User: Which surface of the target, a DUF3990 domain-containing protein from Streptococcus, does this nanobody cover?

Target: MKLYHYSTFENFPSIQKEGLKIGSDGFVYLAESHELARAFAYFYGLQAYALFEVDIEPNEISESTDHNAEYFKGLTQKTSAKCYISEHNIPADRVKFIDMFWV

Starting nanobody: QVQLVESGGGSVQAGGSLRLSCAASGYTDSSYTFAWFRQAPGKGDERVAVIDTSSGRTNYADSVKGRFTISQDNAKNTVYLQMNSLKPEDTALYYCASDRNRDHPSPSINWGQGTQVTVSS

Co-folded model of the target and the binder:
């Protein structure tokens, strides 16, 4: 299935080379849509960010409820705002750069 | 658990100033992002200003650049929005939001209940 991840501009080169690494909380976070991933970046006021598409199987992830789904449904004007977690690093060959955004 | 309480709203004539406060409780460190949002009648939510309290980085909506200033105090639990040269178009419910930096890339967002600002022409 296709899920989405934003990253800071500083992390772009390492993601292209090494893929997505679990954070200090032990997870990689993946948004159900590229609009949701961009909305996460918007909340933090990022001046520039990269968007990635991630090819992953449903048995490799779990649904996350840590984010404020009601706010993000409103912000993205969608009926769903699902986010997922992976407990494992995602190798670079499963991560595709989509676009770079500037504010 | 984090709680946010806004204050400082009210009515003011065009050209006037107001200072909004967002008092936070329940935070255990200073690595947060705070944002001010506003909702005007007939419009969607607008992120007005944002501050990363660890780095001091700020960003502003174009509609308020040069008139509004977001800041934090030395206590690190209160964020301010200084609003100068107010226009009737600034009339809105203003509310603050926050989330923890860097360890949680999907915002869980803590919201305040909002404070009304009304600018008369």
């Amino acid at each position: 299935m296709k899920l989405y991840h934003y990253s800071t501009f500083e992390n772009f080169p390492s993601i292209q080379k090494e893929g997505l690494k679990i954070g200090s909380d032990g997870f990689v976070y993946l948004a159900e849509s590229h609009e949701l991933a961009r909305a996460f970046a918007y909340f933090y006021g990022l001046q520039a960010y990269a968007l990635f598409e991630v090819d992953i199987e449903p048995n490799e992830i779990s649904e996350s409820t840590d984010h404020n789904a009601e706010y993000f449904k409103g912000l993205t004007q969608k009926t769903s705002a699902k986010c997922y977690i992976s407990e494992h690093n995602i190798p670079a060959d499963r991560v595709k750069f989509i676009d770079m955004f500037w504010v | 658990q984090v709680q946010l309480v806004e204050s400082g709203g009210g009515s003011v004539q065009a050209g006037g100033s107001l200072r909004l406060s967002c008092a936070a409780s329940g935070y255990t460190d200073s690595s947060y992002t705070f944002a001010w949002f506003r909702q005007a009648p007939g419009k969607g939510d607008e992120r007005v200003a944002v501050i990363d309290t660890s780095s001091g980085r700020t960003n502003y909506a174009d509609s308020v650049k040069g008139r509004f200033t977001i800041s934090q105090d030395n206590a690190k639990n209160t964020v301010y929005l200084q609003m100068n040269s107010l226009k009737p178009e600034d009339t809105a419910l203003y509310y603050c939001a926050s989330d923890r930096n860097r360890d949680h890339p999907s915002p869980s967002i803590n919201w305040g209940q909002g404070t009304q600002v009304t600018v008369s022409s």

Model: The target surface in question combines helical aromatics (F40, Y42, F43, Y44, Y71, F72), strand residues (H5, Y6, Y29, C83) and loops around S24, L46 and D66. All structures here are modelled, so every effect on binding is a prediction rather than a measurement. Numbering runs sequentially along each chain, not by an antibody scheme. Each round makes substitutions in the incumbent, the best nanobody so far.

User: Up, down or flat: binding after N101Y?

Model: Down, by prediction. This puts an aromatic ring in place of a small amide in CDR3. Neither version settles into a reliable position on the target, so contacts cannot explain the drop. The starting design stays.

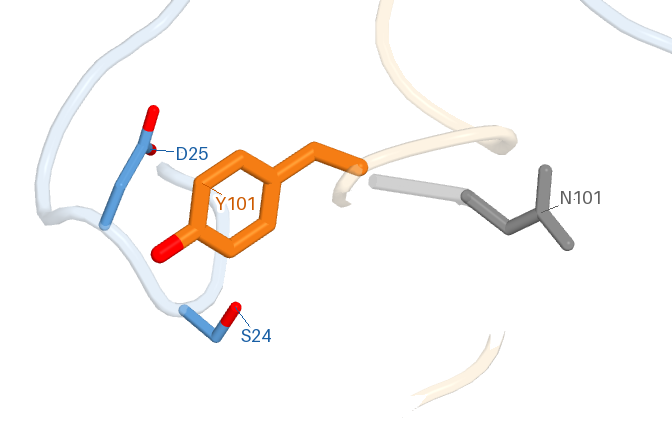
N101Y near target S24 and D25, with the old binder laid onto the new pose, the old side chain gray, the new one orange and target residues blue. Dashes in these pictures mark polar contacts in a single prediction; the text counts only contacts that most of the models share.

User: What is the expected outcome of R57Q with D103N?

Model: Probably diminished binding. The pair removes a positive charge from CDR2 and a negative one from CDR3. Placement remains uncertain and the two effects cannot be separated. Neither is kept.

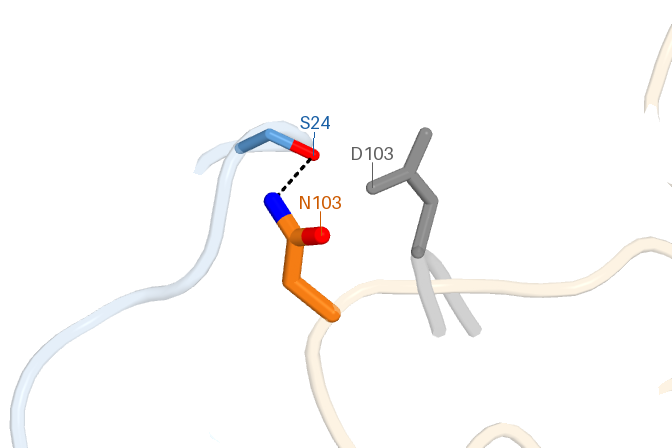
D103N with target S24.

User: Before I order P105T with S106R, does the pair hurt binding?

Model: No, it is predicted to be essentially neutral. Replacing a rigid proline and adding a long, charged side chain in CDR3 still yields no dependable docking. The start remains the incumbent.

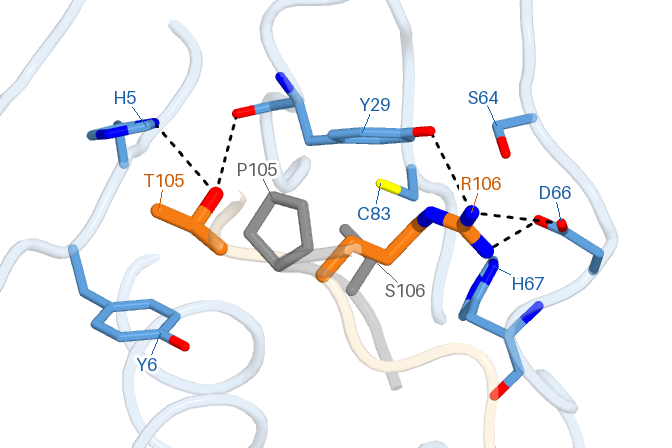
S106R and P105T with target Y6, Y29, D66 and H67.

User: Does R57M outperform the incumbent?

Model: No, it is predicted to underperform and is dropped. Both substitutions tried at 57 remove the arginine's charge and both designs fare worse, which hints that it is useful, though there is no trustworthy pose to show why.

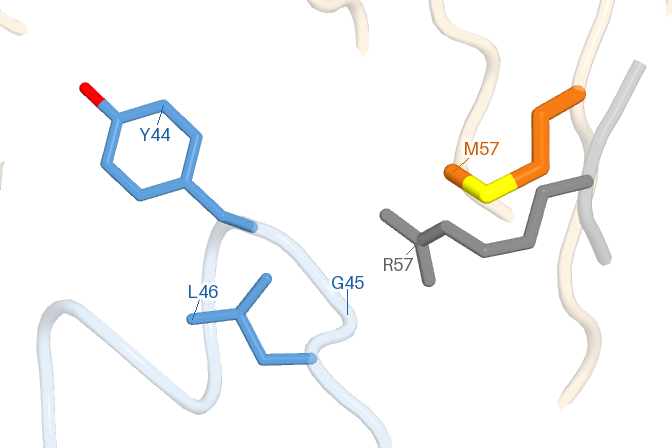
R57M with target Y44, G45 and L46.

User: Is the P105G, S106A variant a stronger binder or a weaker one?

Model: Stronger, in the prediction, and a defined interface appears. The binder's G105 backbone hydrogen-bonds to target Y6, while A106 rests against target Y29 and F40. Glycine plausibly lets CDR3 bend in ways proline forbids, and a methyl group suits aromatic neighbours better than a hydroxyl does. The credit belongs to the pair, which becomes the incumbent.

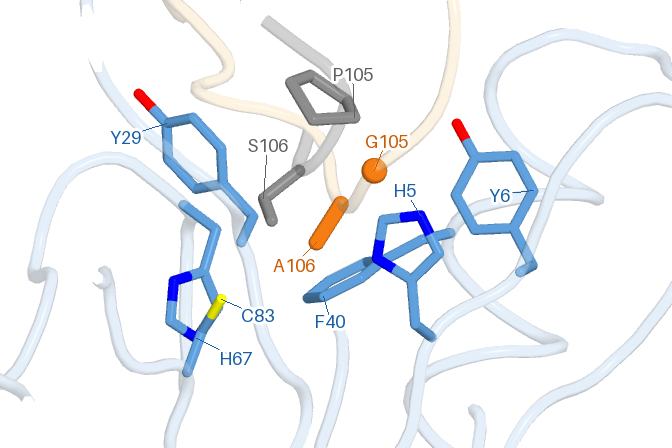
S106A and P105G with target Y6, Y29 and F40.

User: Rate D99W with P107W.

Model: Most likely very harmful. In the incumbent's CDR3, D99 lies against target F43 and hydrogen-bonds to Y44, and P107 nestles among target F40, F43 and Y44. With two tryptophans the defined pose vanishes. They may be too bulky for these close-fitting positions, though either could be responsible. Both are discarded.

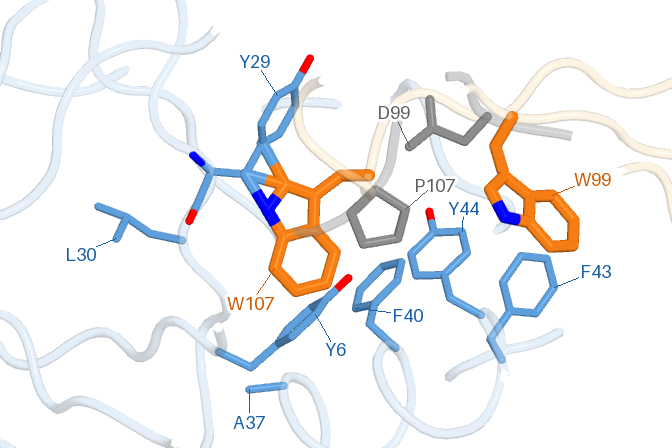
P107W and D99W with target F40, F43 and Y44.

User: Up, down or flat after A106W?

Model: Predicted binding goes down. Alanine fits against target Y29 and F40, whereas tryptophan leaves the nanobody without a clear placement. This single substitution suggests that there is little spare room there, even for a hydrophobic group. A106 stays.

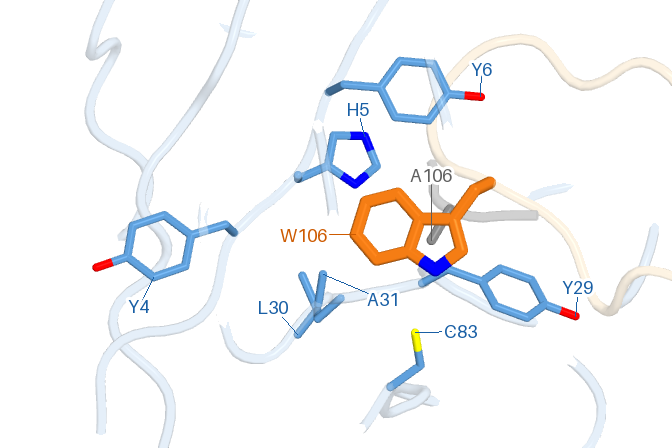
A106W with target Y6, Y29 and C83.

User: What should I expect from A35Y with A106M?

Model: Probably much diminished binding. The binder's A35, in CDR1, only grazes target F43, and A106 sits against target Y29 and F40. Enlarging both loses the pose. That fits crowding at 106, but the tyrosine may contribute too. The incumbent stands.

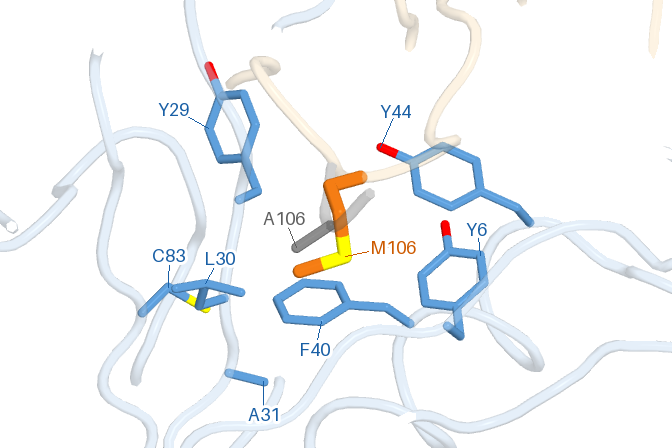
A106M with target Y29, F40 and C83.

User: Would V50I with A106F hurt binding?

Model: Yes, predicted binding suffers. The binder's V50, in CDR2, brushes target F43, Y44 and G45, and isoleucine adds only one carbon. Phenylalanine adds a whole ring where alanine meets target Y29 and F40. Docking becomes uncertain again; I suspect the ring, although V50I is not tested alone. Neither carries forward.

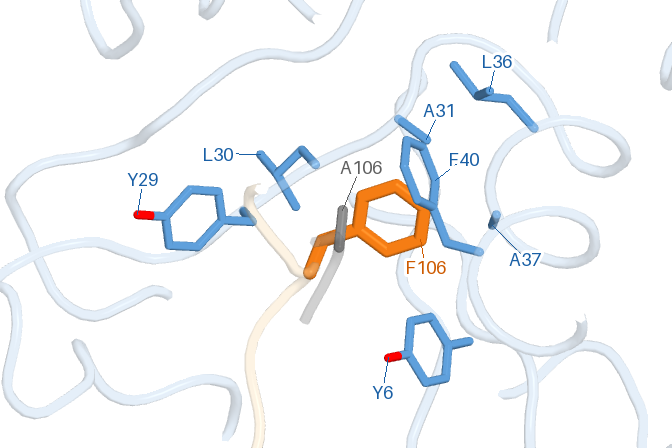
A106F with target Y6, Y29 and F40.

User: Is it fair to say D103G beats the incumbent?

Model: No, predicted performance is on par. The aspartate makes only glancing contact with target N11, and glycine makes no consistent contact. The binder's H104 also loses its hydrogen bond to the target K21 backbone. Neither interaction seems to matter much in this pose, and D103 stays.

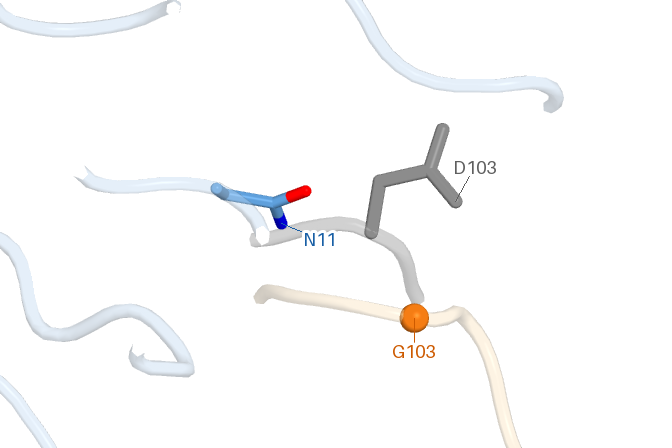
D103G with target N11.

User: Stronger or weaker with H104G?

Model: Stronger, as modelled. The CDR3 histidine leans on target H5 and hydrogen-bonds to it and to the K21 backbone, whereas glycine just skims target H5, Y6 and Y29. The gains come elsewhere: binder D103 hydrogen-bonds to target S7 and the T8 backbone, and binder R57 settles against target L46. Removing the side chain probably lets the loop seat better. This is the new incumbent.

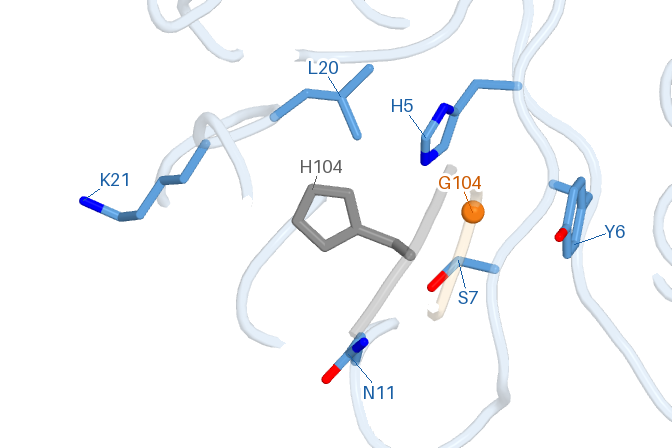
H104G with target H5, Y6 and K21.

User: How do you rate D103L with A106L?

Model: Very harmful, by prediction. Position 103 gives up hydrogen bonds to target S7, T8 and N11 for nonpolar contact with target T8, Y44 and L46. Leucine at 106 still meets target Y29 and F40 and also reaches H67 and C83. Touching more residues need not mean fitting better, and the pair is rejected.

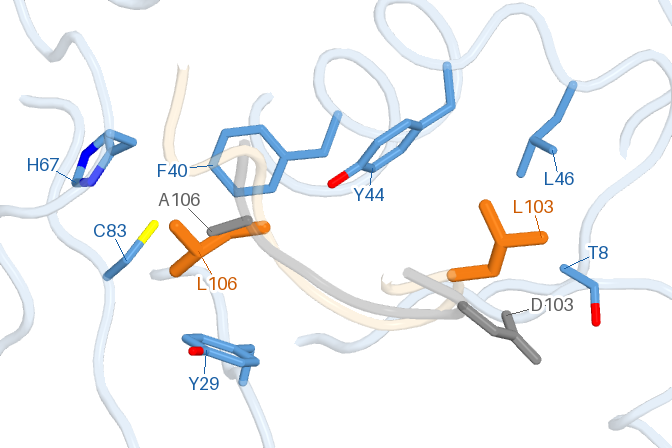
A106L and D103L with target Y29, F40, Y44 and L46.

User: And D103L alone: up, down or flat?

Model: Up, in the prediction. Leucine trades the aspartate's hydrogen bonds for packing against target Y44 and L46. Meanwhile, binder R102 gains a salt bridge to target D66, and the binder's T58 and G104 backbones hydrogen-bond to target Q47 and Y6, respectively. The benefit may lie in this wider rearrangement. D103L joins the incumbent, and the comparison points to A106L as the cause of the previous round's large loss.

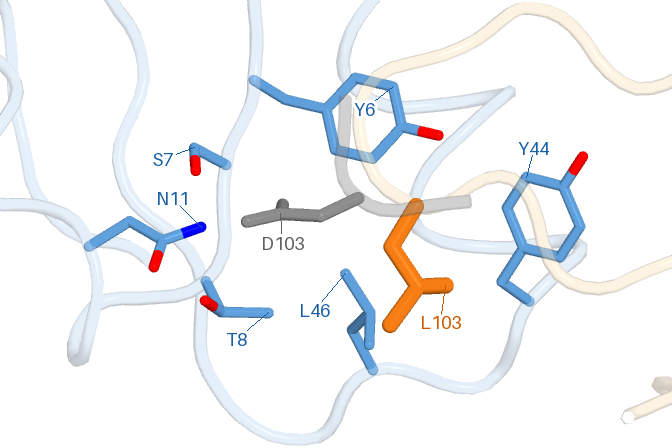
D103L with target S7, T8, N11, Y44 and L46.

User: What is the expected outcome of D99A?

Model: Probably improved binding. Aspartate touches target F43 and Y44 and hydrogen-bonds to the latter; alanine keeps the F43 contact. Binder A97 now meets target F43 too, and binder R102 gains packing on target Y29 and a backbone hydrogen bond to Y6. Binder R57 and L103 lose target L46, and T58 loses its bond to target Q47. Burying a charge against aromatic rings is costly, so a small nonpolar group plausibly suits this spot. D99A is kept.

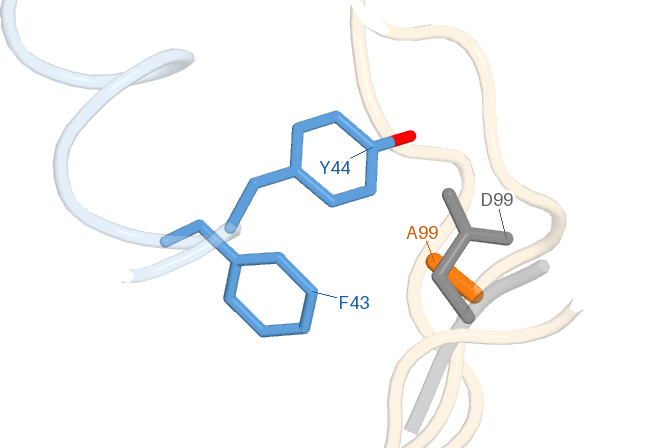
D99A with target F43 and Y44.

User: Before I order R100K with L103F, is binding hurt?

Model: No, it should be about neutral. Binder position 100 hydrogen-bonds to target Y44 through its backbone, which lysine does equally well. At 103, leucine touches target T8 and Y44 in the incumbent, while phenylalanine keeps only Y44. With no evident gain, the incumbent stays.

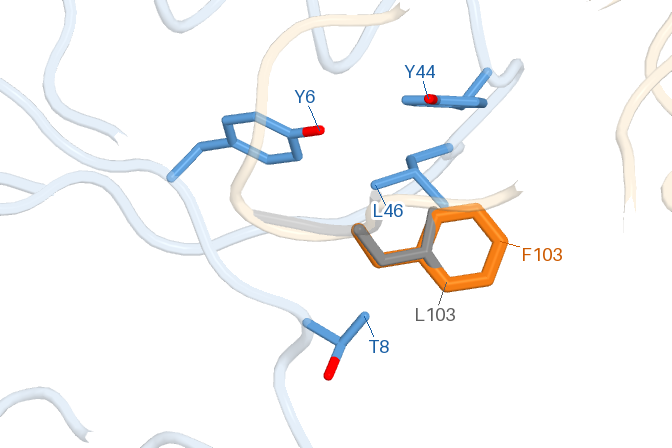
L103F with target T8 and Y44.

User: Does L103E with S108D outperform the incumbent?

Model: Yes, it is predicted to, and it takes over. Glutamate leaves target T8 and Y44 to hydrogen-bond with target S24, close to D25. At 108, also in CDR3, aspartate stays against target D66 but loses serine's hydrogen bond to its backbone. Both new acids thus sit near like charges, and the binder's R102 and G104 lose backbone hydrogen bonds. The contacts do not account well for the gain, and neither substitution can claim it alone.

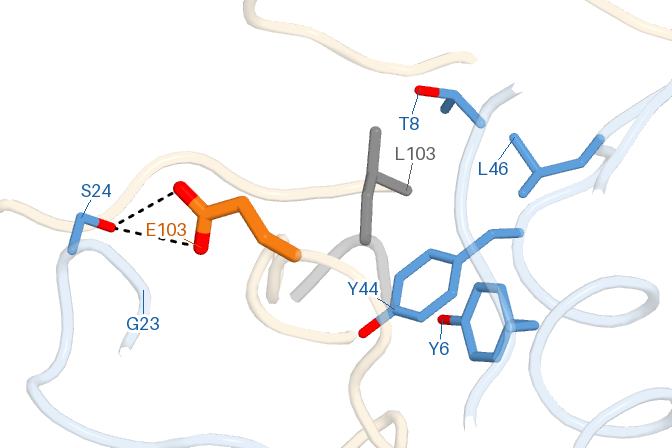
L103E with target T8, S24 and Y44.

User: Stronger or weaker with R100L and G104E?

Model: Weaker, as computed. Leucine at 100 preserves the backbone bond to target Y44. Glutamate at 104 replaces glycine's light touch with hydrogen bonds to target H5, S7, T8 and N11, but binder A106 loses contact with target C83. As with histidine, a side chain here may make bonds at the expense of the loop's overall fit, although losing the arginine could also matter. Neither is kept.

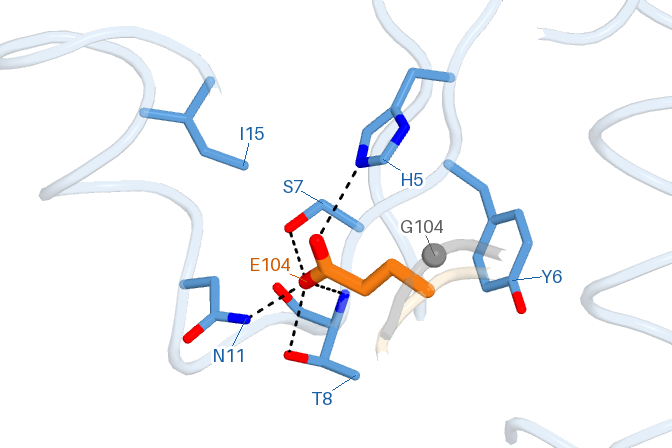
G104E with target H5, S7, T8 and N11.

User: Rate P107M.

Model: Most likely very harmful, so proline stays. Its ring sits among target F40, F43, Y44 and F72, whereas methionine lies against target Y29 and D66 instead. Binder R102 loses its salt bridge to target D66, and binder A106 loses target H67 and C83. New contacts from binder R102 and E103 to target Y6 and S7 do not compensate. Proline probably both fills the aromatic cluster and holds the loop's shape.

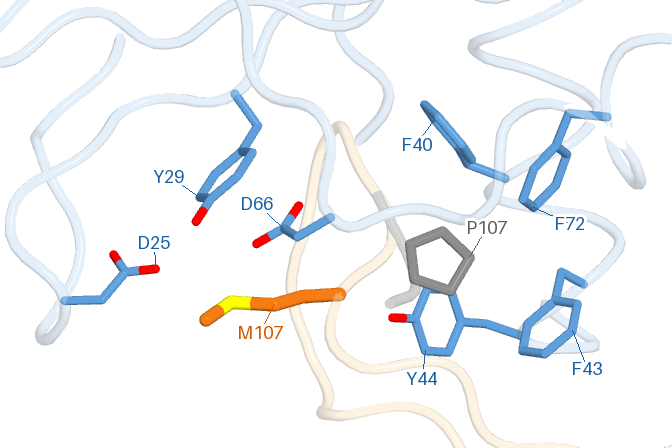
P107M with target Y29, F40, F43, Y44, D66 and F72.

User: Which design comes out best, and what does this target want?

Model: The best carries D99A, D103E, H104G, P105G, S106A and S108D. It has a confidently modelled interface and is predicted to bind far better than the start.

Final nanobody: QVQLVESGGGSVQAGGSLRLSCAASGYTDSSYTFAWFRQAPGKGDERVAVIDTSSGRTNYADSVKGRFTISQDNAKNTVYLQMNSLKPEDTALYYCASARNREGGAPDINWGQGTQVTVSS

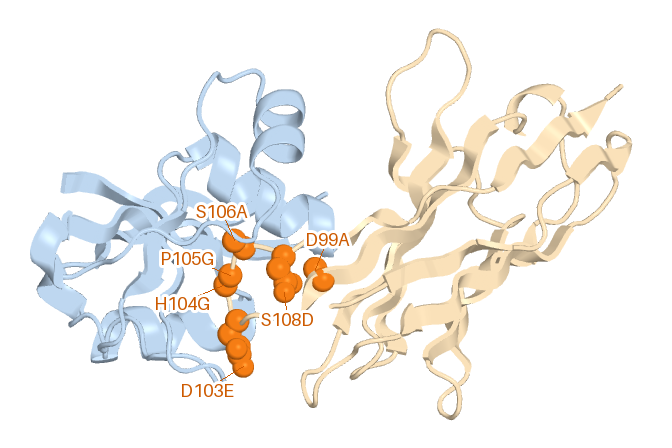
The whole final complex, with the target pale blue, the binder pale orange and side chains that differ from the start as orange spheres.

The predictions favor a compact CDR3 laid against the target's aromatics. That means proline at binder 107, among target F40, F43, Y44 and F72, with alanine at 99 and 106. Glycines at 104 and 105 appear to let the backbone approach target Y6. Binder R102 pairs with target D66 and Y29, and binder R57 hydrogen-bonds to the backbone of target Y44 and G45. Binder I109 and framework F37 and W111 add hydrophobic packing around target F43, Y71 and F72, though they are never varied.

Binder position 103 accepts quite different side chains, and the acids at 103 and 108 are supported only as a pair. The predictions disfavor enlarging 106, replacing P107 and, more tentatively, putting charge or bulk at 99 or a large side chain at 104, however many hydrogen bonds it offers.